User: The target is a thioredoxin family protein from the Terrabacteria group.

Target sequence: MTLSNAASLSQERRERAFQEAVSFNTFVEQAQVNQQTLVSNFEAYAPNDQQLDFLNDRQEPVDVLVLAHDWCGDVVANLPLFGRIAERTDKLRLHILNRDPDNGDIADLYKHADGRNHIPTYIFFDGSGQELGVFIERPAEISALLGGWVDAFWTEHPELEGRGKPISALEETPRRELLHFLKQRRAEVIGQEQDAILREIQSIVSR

Starting minibinder sequence: QKMSREKFEKMLKMFDKFDEENKGDDRFDEMMERLLQLEYQDELTVEKVRKVLRLYAKVFAKRGNPEEVELIKKIMKIVD

Every structure and outcome here is a model's prediction, not an experimental measurement.

The first candidate edits the binder with L12I and L38A. How does it fare?

Model: It scores far below the starting design, which remains the baseline. Binder position 12 still grazes target S168 but no longer R175, and A38 loses leucine's light touch on target V33. Nearby, binder Q37 lets go of target N34 and W71, so the edits may disturb their neighbours.

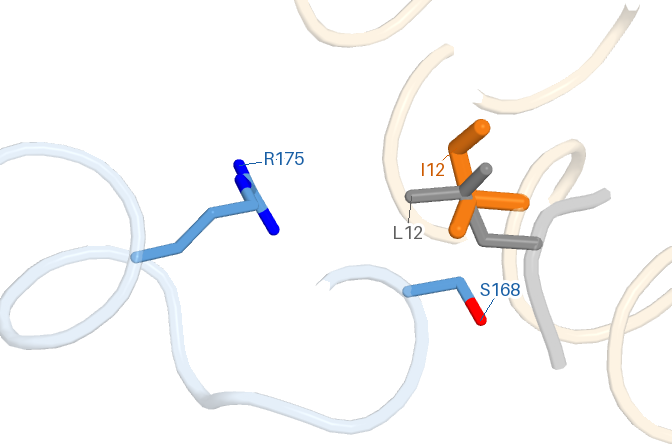
L12I beside target S168 and R175, with the old side chain gray, the new one orange and target residues blue. Throughout, dashed lines are the polar contacts of just the one model drawn; the text goes by what most predictions agree on, which may be fewer bonds.

User: What about D16N with K62Q?

Model: Predicted affinity is higher, and this becomes the baseline. Binder N16, in helix 1, keeps the hydrogen bond to target S168, adds one to its backbone and packs against A169. An amide can donate hydrogen bonds where aspartate only accepts, which may explain the gain. Binder Q62 gives up a salt bridge to target D102 and a hydrogen bond to P101's backbone, though neither edit is tested alone.

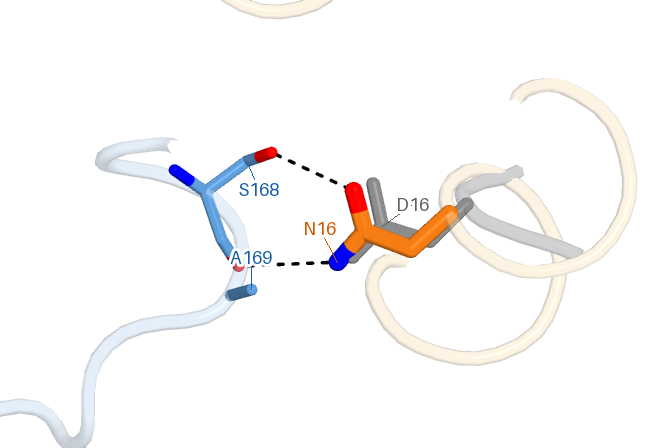
D16N with target S168 and A169.

User: And R5P with D42E?

Model: The score is essentially unchanged, so the baseline stays. Binder R5's salt bridge to target E172 disappears, as does binder D42's to target R176. Both appear dispensable.

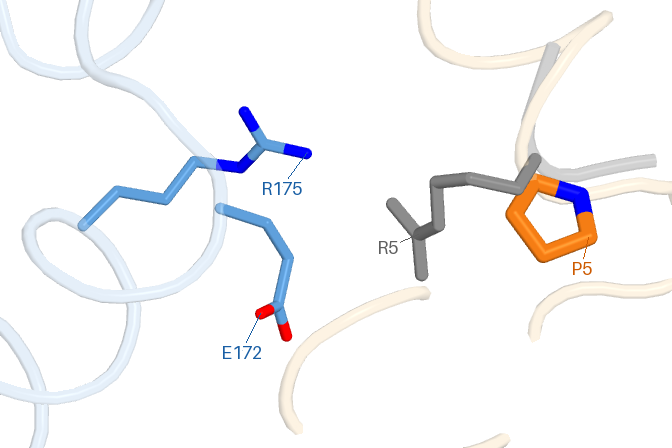
R5P near target E172 and R175.

User: What happens with E39M and L55A?

Model: This candidate is much less likely to bind, by the model. Binder E39, in helix 2, forms a salt bridge with target R175 and a backbone hydrogen bond with R176, whereas methionine only brushes R175. Binder A55 still packs against target P101, making the lost charge the likelier cause.

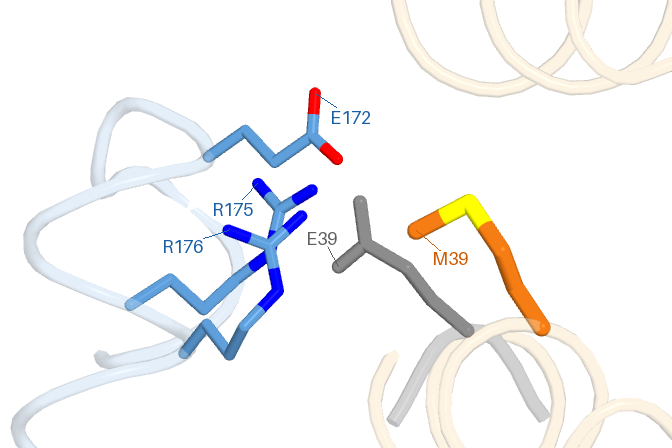
E39M among target E172, R175 and R176.

User: How about F8A with E39N?

Model: It falls far below the baseline. The binder shifts on the target, and its neutral N39 merely grazes target E172, with no bridge to R175. This again suggests that position 39 needs an acid, although removing the binder's bulky F8, which lightly touches target R175, could also unsettle the fold.

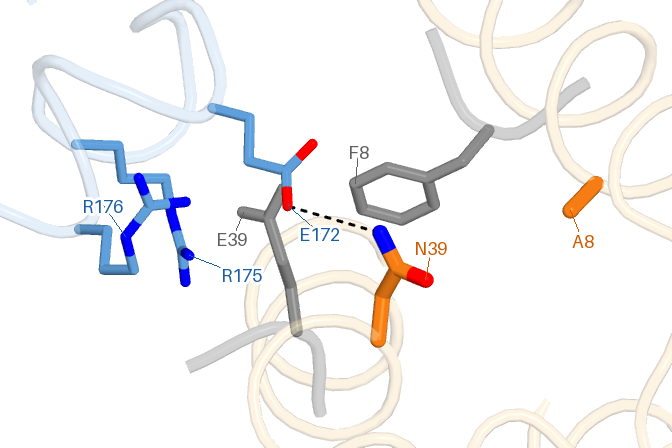
E39N and F8A with target E172, R175 and R176.

User: What do L12P and Q41M do?

Model: They lower predicted affinity sharply. Binder Q41 packs against target V33 and hydrogen-bonds to N34, while methionine holds neither. Binder P12 still brushes target S168, but N16, a turn away, loses its hydrogen bonds to that serine. Proline may be distorting helix 1.

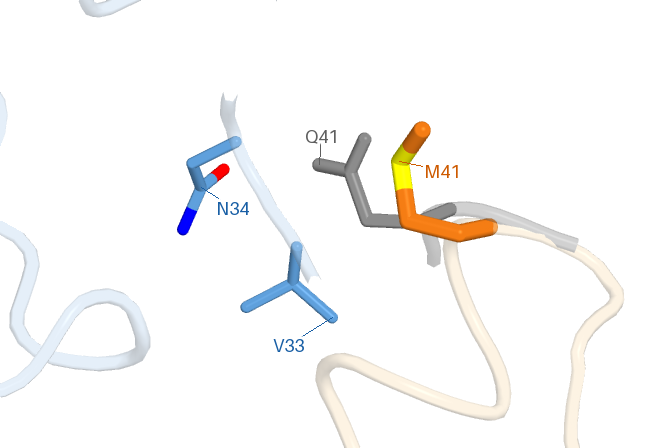
Q41M beside target V33 and N34.

User: And R34L with L36R?

Model: The pair scores far below the baseline. Binder L34 keeps contact with target W71 and adds V33. At binder position 36, leucine nestles against target I167, S168 and R175; arginine leaves the first two and gains a salt bridge to E172. Losing that packing and placing a positive charge beside target R175 probably outweigh the new bridge.

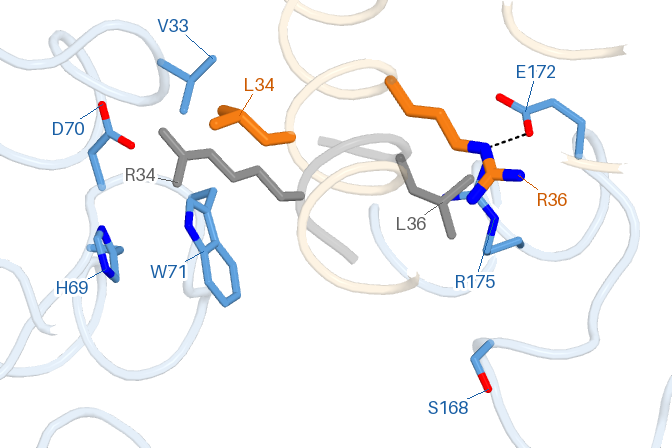
L36R and R34L with target V33, W71, S168, E172 and R175.

User: What about E9D and L12H?

Model: Binding is less likely, by the model. The shorter binder D9 loses glutamate's salt bridge to target R175. Binder H12 gains a hydrogen bond to the backbone of target S168, but binder N16 loses much of its hold on S168 and A169. Either loss could account for the drop.

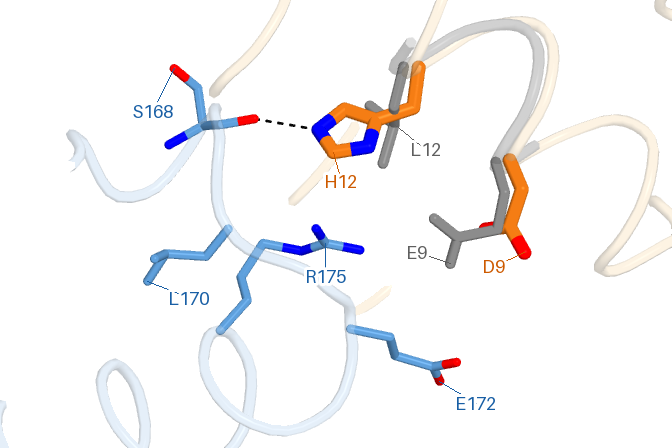
L12H and E9D near target S168, E172 and R175.

User: How do R27S and Q37M compare?

Model: They score below the baseline. Binder R27 forms a salt bridge with target D100, hydrogen-bonds to N117 and lies against R99; serine reaches none of them. Binder M37 packs against target V33 and W71 but loses glutamine's hydrogen bond to N34. Both edits remove polar links, so their effects cannot be separated.

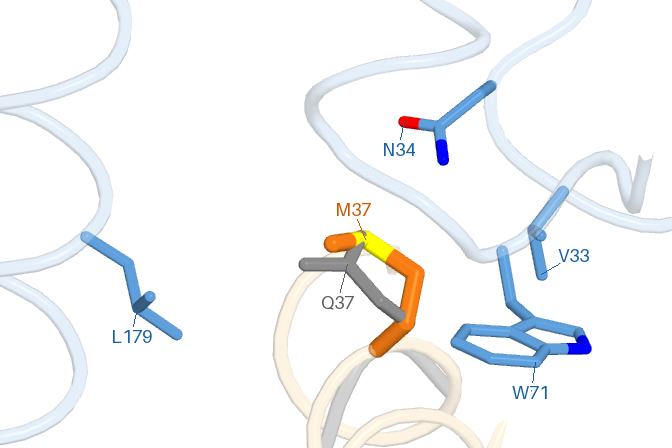
Q37M with target V33, N34, W71 and L179.

User: And R5K with R54E?

Model: Predicted affinity holds level, and the baseline stays. Binder K5 preserves the salt bridge to target E172. Binder position 54, in helix 3, has no lasting target contact with either charge, which probably explains its tolerance.

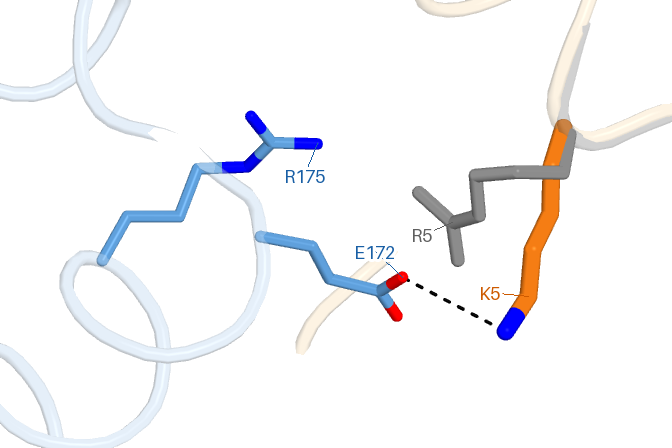
R5K beside target E172 and R175.

User: What about R5H and E33V?

Model: This one ties with the baseline and is not carried forward. Binder H5 trades the salt bridge to target E172 for a hydrogen bond. Binder V33 packs against target W71 as glutamate does, suggesting that this contact needs no charge.

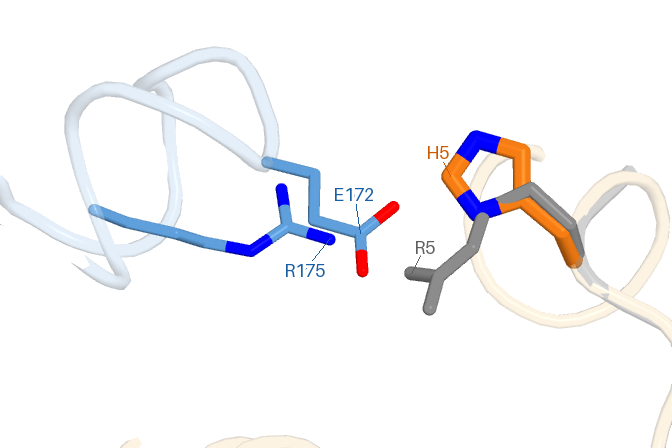
R5H next to target E172 and R175.

User: What comes of E33M with Q41N?

Model: It is about as likely to bind, by the model, so the baseline stands. Binder M33 leaves target W71 and brushes I167 and L179. Binder N41 only grazes target V33 and N34, so glutamine's hydrogen bond there seems not to be essential.

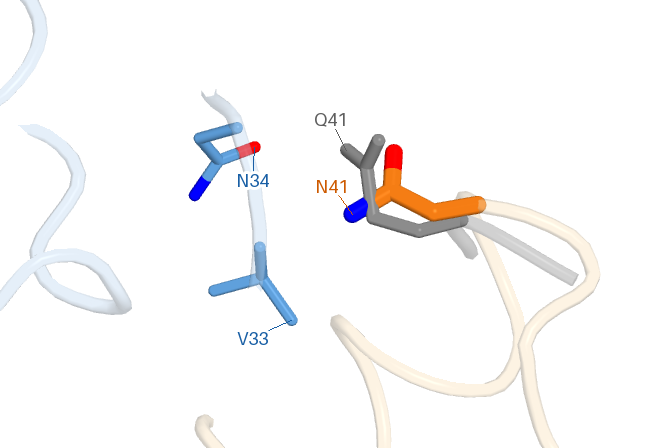
Q41N with target V33 and N34.

User: And N16E with L38A?

Model: Predicted affinity is much lower. Binder E16 still packs against target A169 but loses both hydrogen bonds to S168, consistent with an amide suiting this spot. Binder A38 still grazes target V33. However, both candidates containing L38A fall steeply, so that leucine may give structural support that its slight target contact does not reveal.

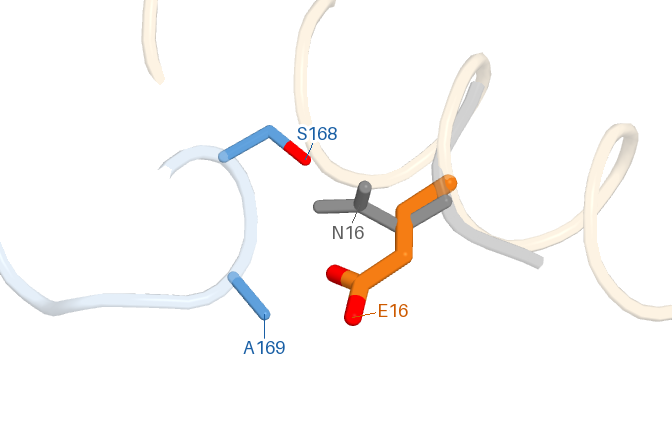
N16E beside target S168 and A169.

User: What if L12I is paired with Q41M?

Model: That scores below the baseline. Binder M41 loses the packing on target V33 and the hydrogen bond to N34. Binder I12 brushes only target S168, and binder N16 slips off target A169. Since asparagine is tolerated at 41, the lost bond alone is a weak explanation; methionine may fit poorly, or L12 may help position helix 1.

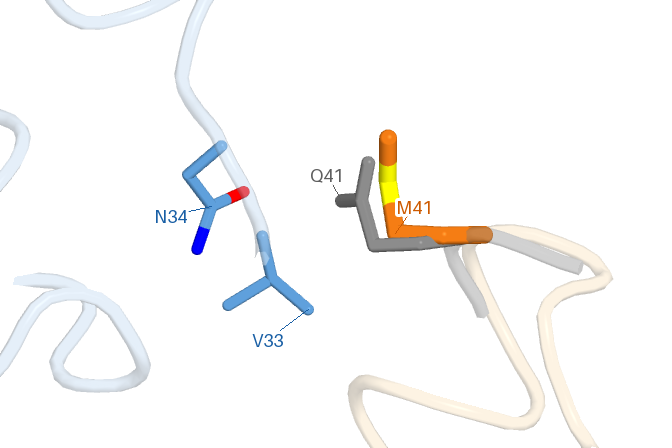
Q41M near target V33 and N34.

User: How about L36M and Y40R?

Model: By the model, binding becomes far less likely. Binder M36 keeps leucine's partners, target I167, S168 and R175. Binder Y40 lies across target R176, L179 and H180 and hydrogen-bonds to the histidine, while arginine retains only L179 and brings its charge near K183. Replacing an aromatic ring with a positive charge on this basic surface is probably the main cost.

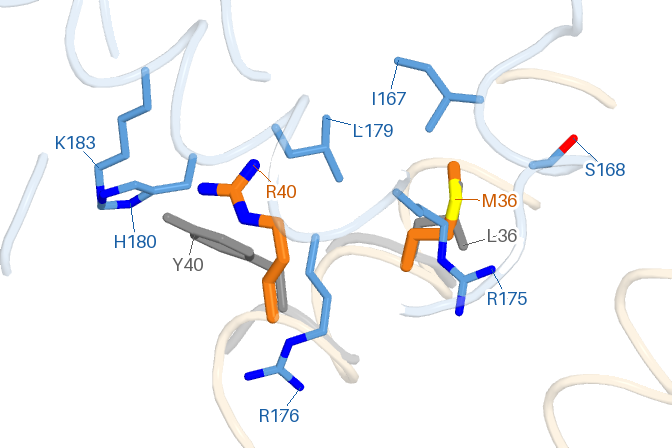
L36M and Y40R with target I167, S168, R175, R176, L179, H180 and K183.

User: And R34N with L36I?

Model: This candidate scores above the baseline and replaces it. Binder N34 still packs against target W71, and binder I36 against target I167, S168 and R175. Elsewhere, binder M32, L38 and L55 gain packing on target S168, V33 and D100, respectively, while binder R27's hydrogen bond to target N117 and binder D42's bridge to target R176 disappear. The fit may be snugger, but the contacts do not show which edit helps.

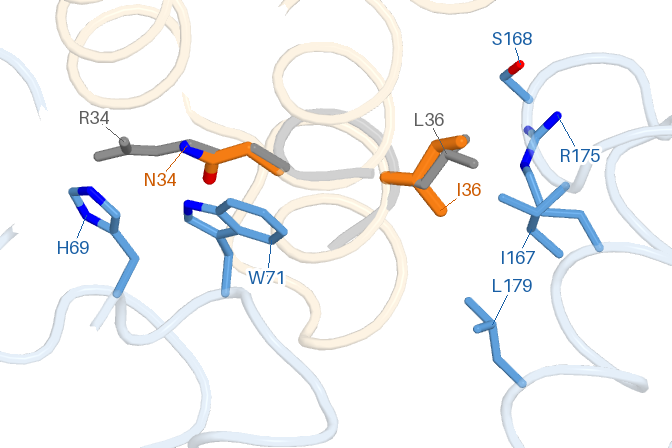
L36I and R34N with target W71, I167, S168, R175 and L179.

User: What about E30D and M32I?

Model: Predicted affinity is about the same, so the baseline is kept. Binder D30, though shorter, retains the packing on target W71 and the salt bridge to R99. Binder I32 only grazes target S168, where methionine packs against it, at no apparent net cost.

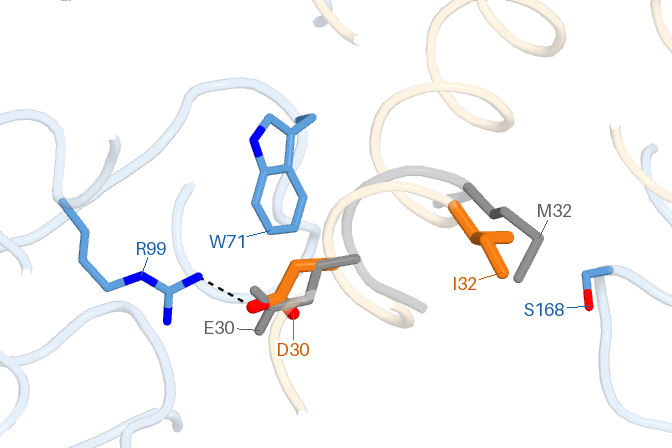
E30D and M32I with target W71, R99 and S168.

User: Which design is best overall?

Model: The one carrying D16N, K62Q, R34N and L36I. It scores far above the starting design, and the model is confident in its interface.

Final sequence: QKMSREKFEKMLKMFNKFDEENKGDDRFDEMMENLIQLEYQDELTVEKVRKVLRLYAKVFAQRGNPEEVELIKKIMKIVD

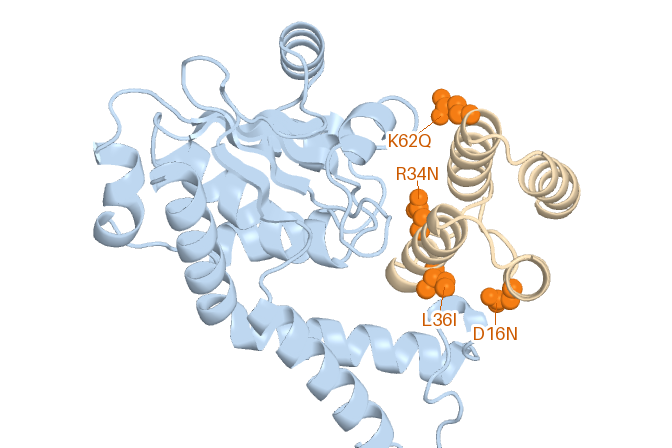
The final complex, with the target pale blue, the binder pale orange and side chains that differ from the start as orange spheres.

User: What does this target want from a binder?

Model: The predictions favor an interface carried by binder helix 2 and flanked by helices 1 and 3. Because edits come in pairs, each position's preference is an inference.

Against the target's helical, largely basic face, they favor a branched hydrophobic residue at binder 36 for I167, S168 and R175, glutamate at binder 39 and probably 9 for R175, and tyrosine at binder 40 for R176, L179 and H180. Asparagine at binder 16 suits hydrogen bonding to target S168.

Against the target's loops, they favor arginine at binder 27 for D100, either acid at binder 30 for R99, glutamine at binder 37 for N34 and W71, and an amide at binder 41 near V33 and N34. The best design also sets binder N34 against target W71, and binder L55, V59 and Q62 against target P101. Binder positions 5, 33, 42 and 54 tolerate the changes tried.

The predictions argue against positive charge at binder 36 or 40, a neutral residue at 39 and methionine at 41. They also favor keeping binder L12 and L38: every candidate replacing either scores lower, despite how lightly these leucines touch the target.